User: The target is bacterial ribosomal protein L30E.

Target sequence: MNDRILSLLGICKRAGKLITGADTTIDSIRKSKAKLVIFANDFSKSSKKSVQTAADECNVKTLTMNRSKEEIGFALGKICGVMTTEDKGFADKLEQLIENESGGELYDKI

Starting nanobody, numbered sequentially like the target: EVQLVESGGGVVQPGGSLRLSCAASGFTFLLNDMYWYRQAAGIERELIASINDYGRWRYVDSVKGRFTISRDNSENTMYLQMNSLRAEDTGLYYCASIVASLIGHRLDLQDYWGQGTLVTVSS

A model of the two together, with the target as the first chain:
């Protein structure tokens, strides 16, 4: 298994729990439903700023994963630069995986 | 209970062909990406091919053009057609999947692996 983050996003989408796109993500944030916002590493700066502003105002955590829109598109069947989930279980696991990768995945994680 | 069972391995001469099967049960095949790995003696398992629910596939360079991954969702079975086999293709071939499940109110990701089917390419 090469990419647990993209696999989990695929599972999240198949479960009907993945929201994709800037406007829909902002809507989820504004309704206080979004649990985690995830950006592709090449999401446009202007769109990212709009989503980030909404997330900051509503205290929703955002993360950037080291995957391009194209890589995400292969996994999800659709090119995607920003997404969220309203499901705490998916959000918590995605957060764990993304943060561990950016901080270095350690086998000595006890 | 999630189970993955490989079959179709055997002994073949270089240039020959084999078709591997992986029968999956205990989860919805359409909701999971599936993978073929191989393990040569003394080497870590390597991913060689993957197929997702959207009909997209990937191969490592060493098997591109020789191997074809496919799936039959009505039979819950994934296949690996291996053509133009070479000595370096010798090894144990595993099918694998990642399944998300709830364990004690937490979402967890678990790897499931078959027991493997042996492919020997001998001159």
């Amino acid at each position: 298994m090469n990419d647990r983050i993209l696999s989990l996003l695929g599972i999240c989408k198949r479960a009907g729990k993945l929201i994709t796109g800037a406007d829909t993500t902002i809507d989820s944030i504004r309704k206080s439903k979004a649990k985690l916002v995830i950006f592709a590493n090449d999401f446009s700066k202007s769109s990212k700023k709009s989503v980030q502003t909404a997330a900051d105002e509503c205290n929703v955590k955002t993360l950037t994963m080291n995957r391009s829109k194209e890589e995400i598109g292969f996994a999800l069947g659709k090119i995607c630069g920003v997404m969220t989930t309203e499901d705490k279980g998916f959000a918590d696991k995605l957060e764990q995986l993304i943060e561990n990768e950016s901080g270095g995945e350690l086998y000595d994680k006890i | 209970e999630v189970q993955l069972v490989e079959s179709g391995g055997g002994v073949v001469q270089p240039g020959g062909s084999l078709r591997l099967s992986c029968a999956a049960s205990g989860f919805t095949f359409l909701l999971n990406d599936m993978y073929w790995y191989r393990q040569a003696a003394g080497i870590e398992r390597e991913l060689i091919a993957s197929i997702n629910d959207y009909g997209r596939w990937r191969y490592v360079d060493s098997v591109k053009g020789r191997f074809t991954i496919s799936r039959d969702n009505s039979e819950n079975t994934m296949y690996l057609q291996m053509n133009s086999l070479r000595a370096e293709d010798t090894g144990l071939y595993y099918c694998a999947s990642i399944v998300a499940s709830l364990i004690g109110h937490r979402l967890d990701l678990q790897d499931y692996w078959g027991q493997g089917t042996l492919v020997t390419v001998s001159s």

Every structure and binding outcome here is computed rather than measured.

Does W to T at position 57 of the binder strengthen binding?

Reply: No, predicted binding stays about the same. W57, in CDR2, only grazes the target's F74, and threonine does likewise, so the large ring seems to add little. The starting design remains the baseline, the best design so far, on which each trial builds.

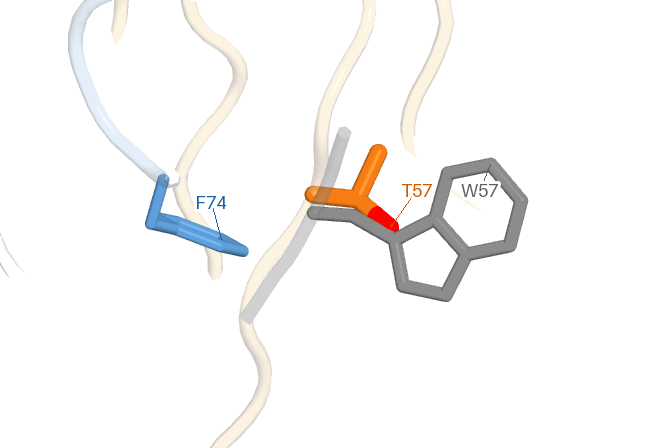
W to T at binder position 57 beside target F74, with the old side chain gray, the new one orange and the target blue. In every panel, a dashed line is a polar contact in that particular model; the text follows the consensus of the predictions, so the two can differ.

User: Is the combined effect of Y to I at position 35, I to E at 98 and A to M at 100 positive, negative or null?

Reply: Strongly negative for predicted affinity. In the baseline, Y35 hydrogen-bonds to target S7, while I98 and A100 in CDR3 rest against target R4 and I11, respectively. The variant cannot be placed reliably on the target, and no single edit can be blamed. None is kept.

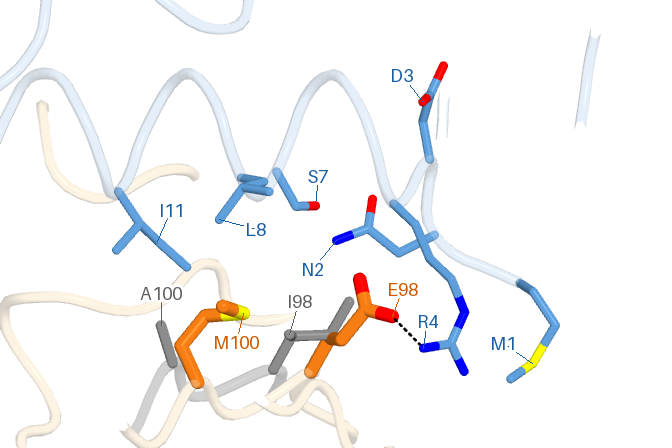
A to M at 100 and I to E at 98, with target residues including R4, S7 and I11.

User: Is S to G at position 97 expected to increase affinity?

Reply: No, little change is expected. Neither residue makes a lasting contact with the target from this CDR3 position. The neighboring I98 gains a contact with target N2 without apparent benefit, so serine stays.

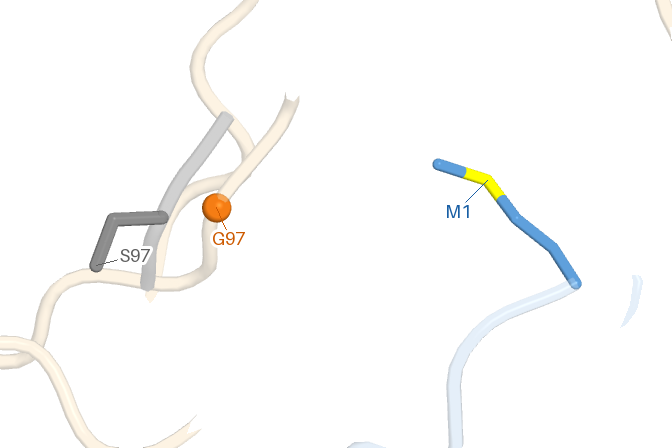
S to G at 97, with target M1.

User: Tell me whether R to I at position 56 improves affinity.

Reply: No, predicted affinity is steady. Arginine and isoleucine both lie against target F74, which suggests that this CDR2 contact needs a hydrocarbon surface more than a charge. Binder I98 again picks up target N2, but the baseline is unchanged.

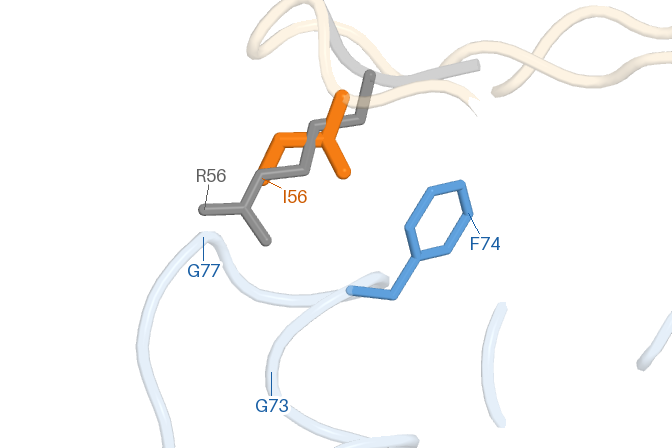
R to I at 56, with target G73, F74 and G77.

User: Are D to S at position 33, Y to Q at 54 and D to S at 111 an upgrade over the baseline?

Reply: No, they are a large predicted downgrade. In the baseline, D33 brushes target S7, Y54 leans on target K13 and L76, and D111 forms a salt bridge with target R4. Removing acids and a ring from beside this basic surface may be costly, but the variant has no dependable pose to show which loss matters. The edits are dropped.

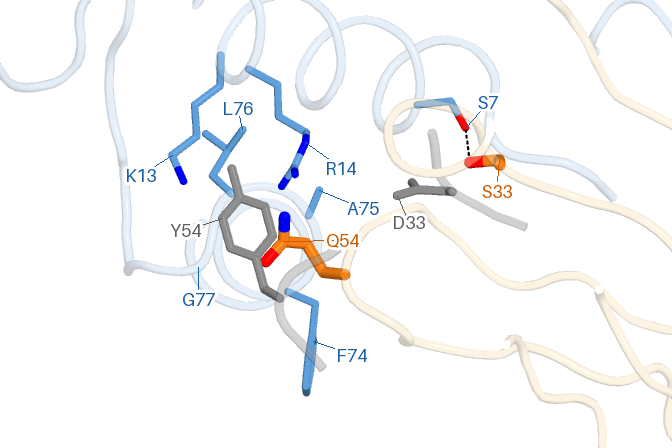
Y to Q at 54 and D to S at 33, with target residues including S7, K13 and L76.

User: Real talk, are R to V at position 56, S to W at 97 and L to D at 107 bad news?

Reply: Yes, predicted binding suffers badly. Beforehand, R56 touches target F74, S97 has no steady partner, and L107 nestles among target L8, G89, F90 and K93. Burying an aspartate in that largely nonpolar patch could be expensive, though the bulky tryptophan might also disturb CDR3. The variant's placement is uncertain, and the baseline stands.

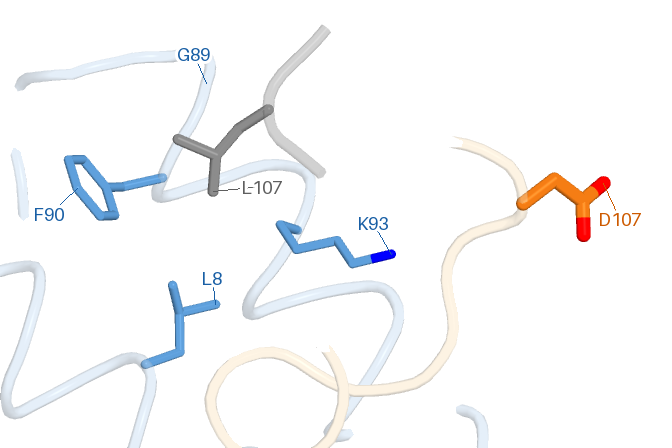
L to D at 107, laid onto the baseline's pose, with target L8, G89, F90 and K93.

User: Do D to A at position 53, I to H at 98 and A to F at 100 strengthen binding?

Reply: No, modelled binding gets weaker. Alanine cannot keep the salt bridge from D53 to target R14, and rings replace the side chains that meet target R4 and I11. With no trustworthy pose and the edits made together, their effects cannot be separated. The set is not carried forward.

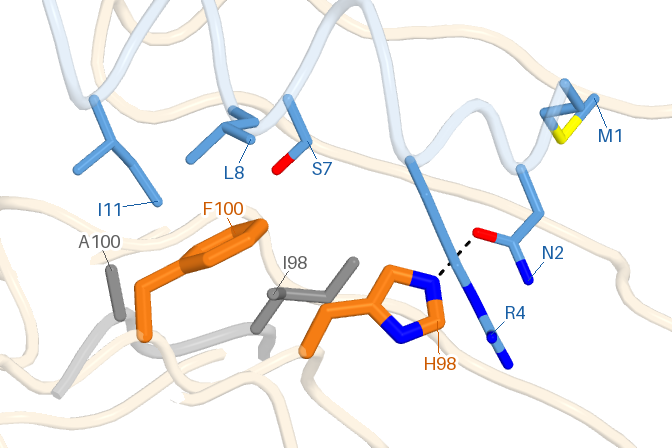
I to H at 98 and A to F at 100, with target residues including N2, R4 and I11.

User: Are N to S at position 32, R to L at 56 and I to E at 98 positive, negative or null for affinity?

Reply: Sharply negative in the prediction. The baseline's N32 skims target R14, R56 meets target F74, and I98 meets target R4, while the variant settles into no clear position. Both trials with E98 fare very poorly despite the nearby arginine, but neither isolates that edit. The baseline holds.

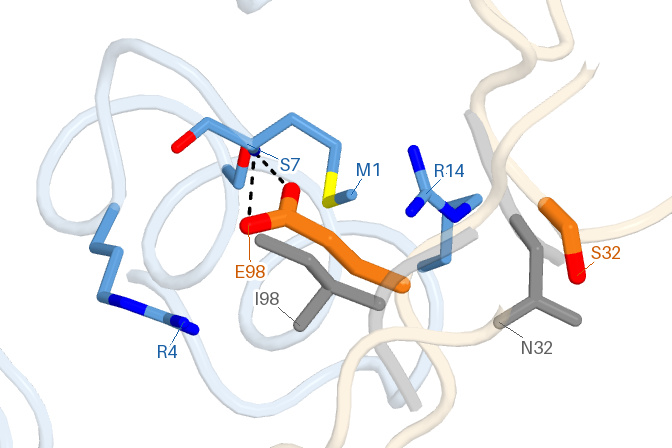
I to E at 98 and N to S at 32, with target M1, R4, S7 and R14.

User: Are R to K at position 106, L to W at 107 and L to Y at 109 expected to increase affinity?

Reply: No, a large decrease is expected. R106 has no stable contact, but both leucines sit against target L8 and K93, with L107 also reaching target G89 and F90. Large aromatics may not fit against these helices, although no reliable pose confirms crowding. The edits are discarded.

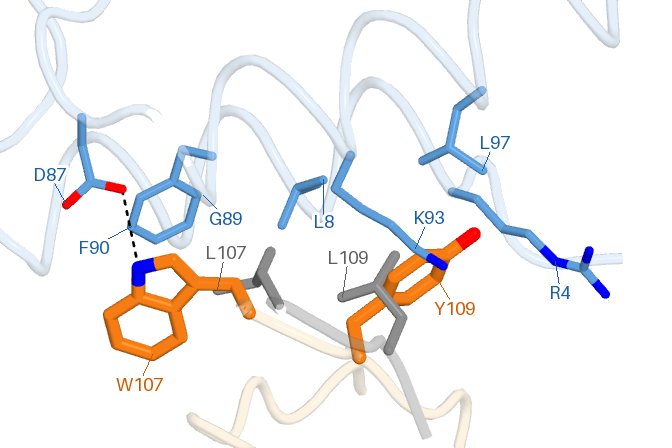
L to Y at 109 and L to W at 107, with target residues including L8, F90 and K93.

User: Can you say whether R to K at position 56 improves affinity?

Reply: Computed affinity holds steady. Lysine keeps the positive charge and the contact with target F74, and binder Y54 additionally reaches target G77. As with isoleucine, the position appears tolerant, and R56 stays.

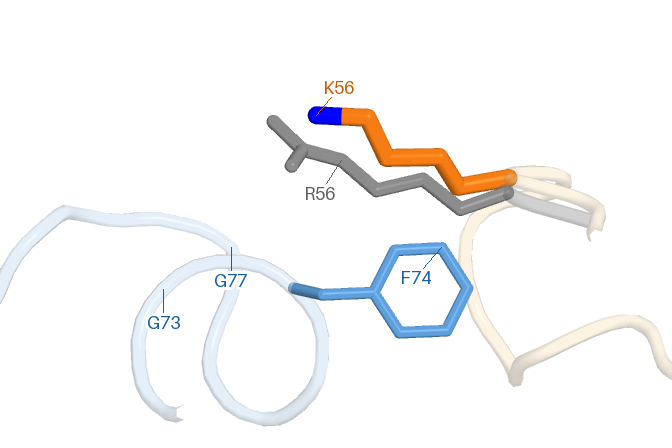
R to K at 56, with target G73, F74 and G77.

User: Is D to K at position 53 an upgrade over the baseline?

Reply: No, it is a steep predicted downgrade. D53 lies against target R14 and forms a salt bridge with it. Lysine would bring a positive charge toward that arginine, so repulsion is a plausible cause, though the variant's contacts cannot be read with confidence. The edit is not kept.

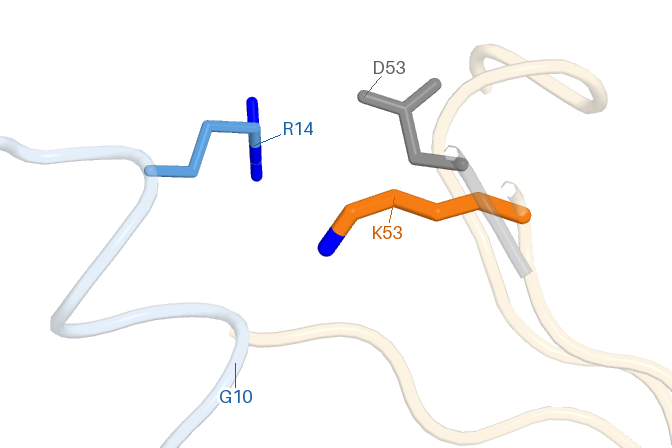
D to K at 53, with target G10 and R14.

User: Frankly, are Y to T at position 35, D to E at 53 and L to T at 109 bad news?

Reply: Yes, modelled binding suffers heavily. The edits remove the tyrosine that bonds to target S7, lengthen the acid paired with target R14, and shrink the side chain lying on target L8 and K93. Any of these could contribute, and no convincing complex emerges. The baseline is retained.

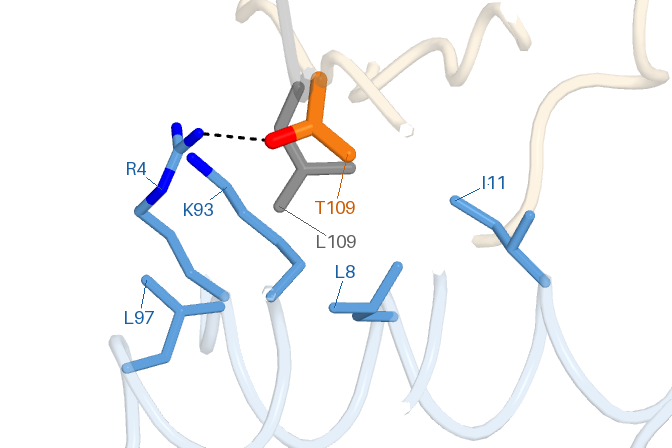
L to T at 109, with target residues including R4, L8 and K93.

User: Does L to Q at position 109 strengthen binding?

Reply: No, predicted binding gets far weaker. L109 covers target L8 and K93, and with glutamine the binder has no well-defined placement. Glutamine is similar in size but polar, so this single edit suggests that the site needs a hydrophobic side chain. That also fits the variants carrying threonine or tyrosine here. Leucine stays.

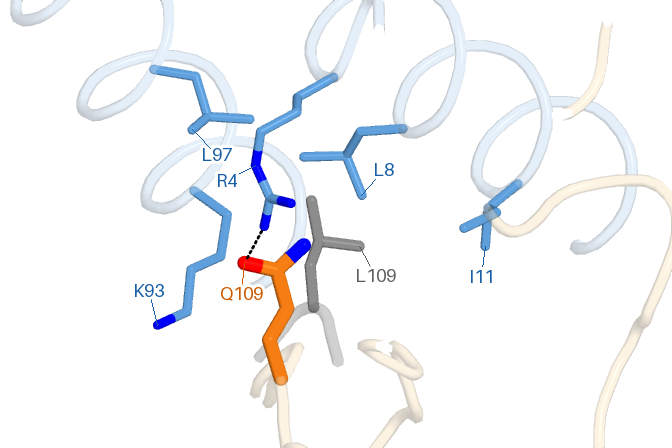
L to Q at 109, with target residues including L8, I11 and K93.

User: Is the effect of R to N at position 106 positive, negative or null?

Reply: Essentially null, as predicted. Neither side chain engages the target consistently, even though the adjacent binder residue L107 sits in the interface. The baseline keeps arginine.

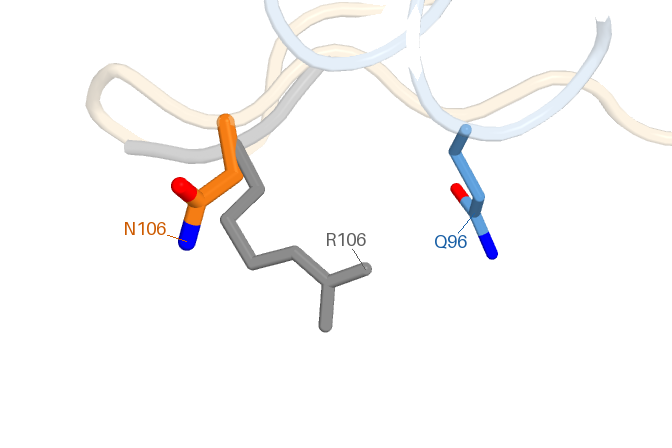
R to N at 106, with target Q96.

User: Is L to V at position 107 expected to increase affinity?

Reply: Yes, a large increase is expected. Valine gives up target L8 but keeps target G89, F90 and K93, and binder L102 now meets F90 too. A shorter, still nonpolar side chain may let CDR3 seat more comfortably, a reading consistent with the poor showing of the variants containing tryptophan or aspartate here. V107 enters the baseline.

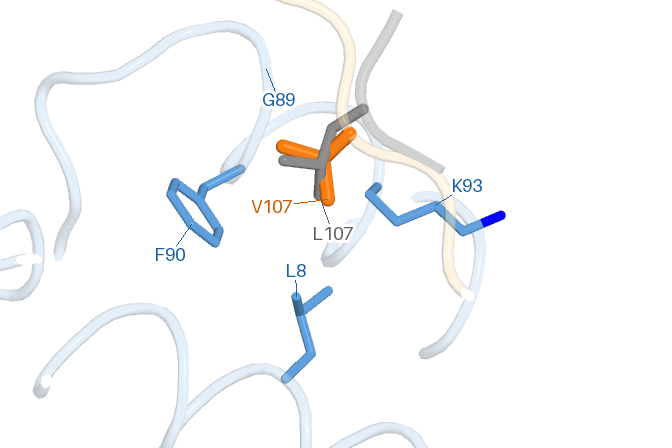
L to V at 107, with target L8, G89, F90 and K93.

User: Tell me whether D to G at position 53, I to H at 98 and L to Y at 102 improve affinity.

Reply: Yes, predicted affinity improves. I98 touches target N2, R4 and S7 in the baseline, and histidine keeps the latter two while hydrogen-bonding to N2. Y102 trades the contact with target F90 for a hydrogen bond to target D87. G53 loses the salt bridge and only grazes target R14.

Elsewhere, binder D33 gains target S7, and binder L47 gains target M1 and N2. Hydrogen bonds from Y35 to target S7 and from Y37 to the backbone of target M1 disappear, as does the contact of L109 with target K93. The new polar bonds may outweigh these losses, but no edit can take individual credit. All three join the baseline, so the salt bridge at 53 is dispensable in this setting.

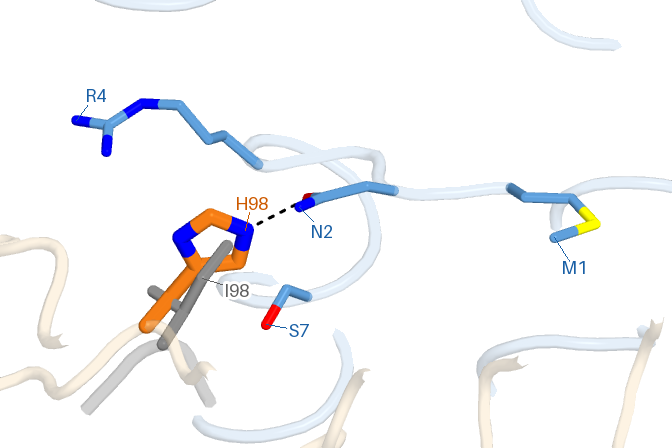
I to H at 98, with target M1, N2, R4 and S7.

User: Are L to S at position 30, L to F at 31 and Y to F at 54 an upgrade?

Reply: Yes, they are a predicted upgrade. In CDR1, L31 meets only target R14, whereas F31 spreads across target I11, R14 and A15, and binder N32 also gains I11. Position 30 has only a glancing contact with target R14 either way. F54 replaces tyrosine's hydrogen bond to target K13 with a packing contact, keeping target R14 and L76 but losing A75. Broader coverage of the helix by F31 may explain the gain, though it is not tested alone. This becomes the baseline.

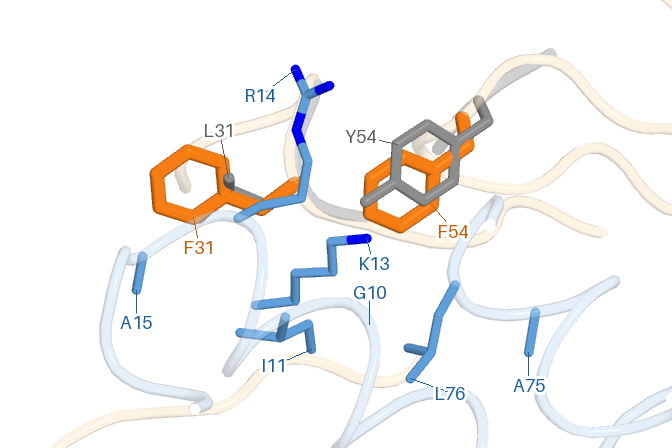
Y to F at 54 and L to F at 31, with target residues including I11, K13, R14, A15 and L76.

User: Real talk, is A to Y at position 100 bad news for binding?

Reply: Yes, predicted binding suffers. Tyrosine keeps alanine's contact with target I11 and adds target F90, while binder Y102 gains contacts with target D87 and G89, including a hydrogen bond to the G89 backbone. However, binder F31 and N32 both lose I11. The ring may crowd CDR1 away from that residue, costing more than the added contacts return. A100 stays.

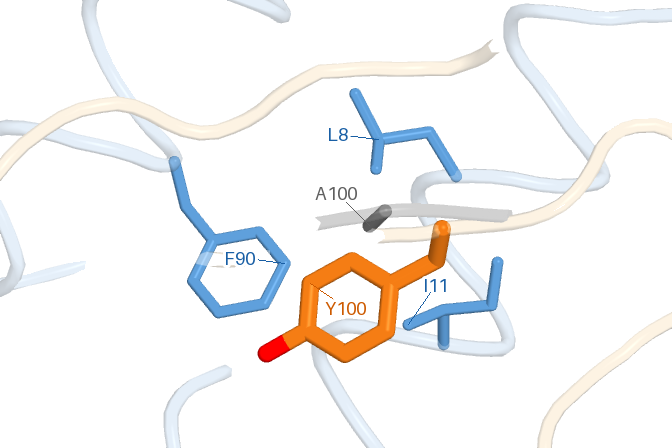
A to Y at 100, with target L8, I11 and F90.

User: Does F to E at position 54 strengthen binding?

Reply: Yes, it is predicted to strengthen binding. F54 rests against target K13, R14 and L76. Glutamate forms salt bridges with both K13 and R14, still touches L76 and adds target G77. Matching the charge of this basic pair appears to serve better than covering it with a ring. E54 is carried forward.

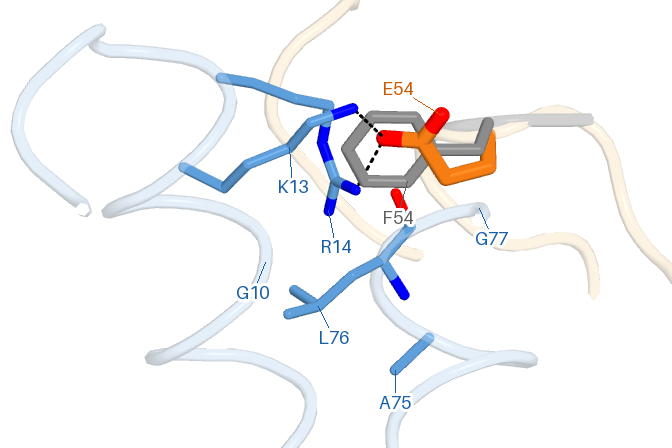
F to E at 54, with target residues including K13, R14, L76 and G77.

User: Which design is best overall?

Reply: It is the one carrying S30, F31, G53, E54, H98, Y102 and V107. Its predicted binding is far better than that of the start, and its interface is modelled with confidence.

Its sequence is: EVQLVESGGGVVQPGGSLRLSCAASGFTFSFNDMYWYRQAAGIERELIASINGEGRWRYVDSVKGRFTISRDNSENTMYLQMNSLRAEDTGLYYCASHVASYIGHRVDLQDYWGQGTLVTVSS

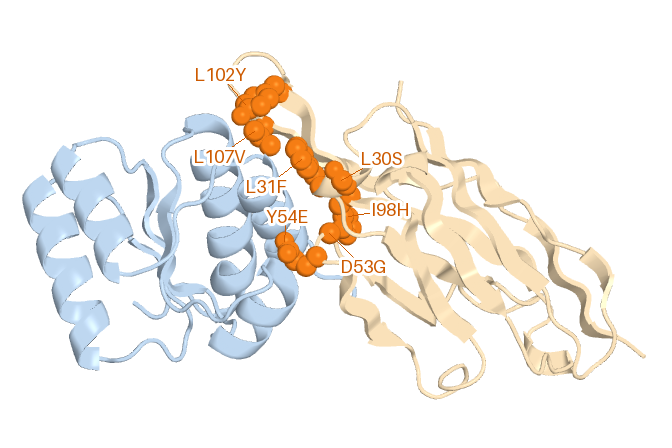
The whole final complex, with the target pale blue, the binder pale orange and side chains that differ from the start as orange spheres.

User: What does this target want from a binder?

Reply: The predictions favor modestly sized nonpolar side chains where CDR3 meets the target's helices: valine at 107 against G89, F90 and K93, leucine at 109 against R4 and L8, and alanine at 100 against I11. Single edits support each of these choices.

They also favor acids facing the target's basic residues. Binder E54 pairs with K13 and R14, D33 with R14, and D111 with R4, though only E54 is tested alone. An aromatic F31 over target I11, R14 and A15 is favored as part of a group of edits, as are H98 and Y102, which hydrogen-bond to target N2 and D87. Binder N52, R56 and R58 gather around target F74, and the framework's Y37 and L47 meet the target's N-terminus. The single edits at 56, 57, 97 and 106 make little predicted difference.

The predictions argue against lysine at 53, a polar residue such as glutamine at 109 and a ring as large as tyrosine at 100. With less certainty, because these edits come only in groups, they also disfavor glutamate at 98 and either aspartate or tryptophan at 107.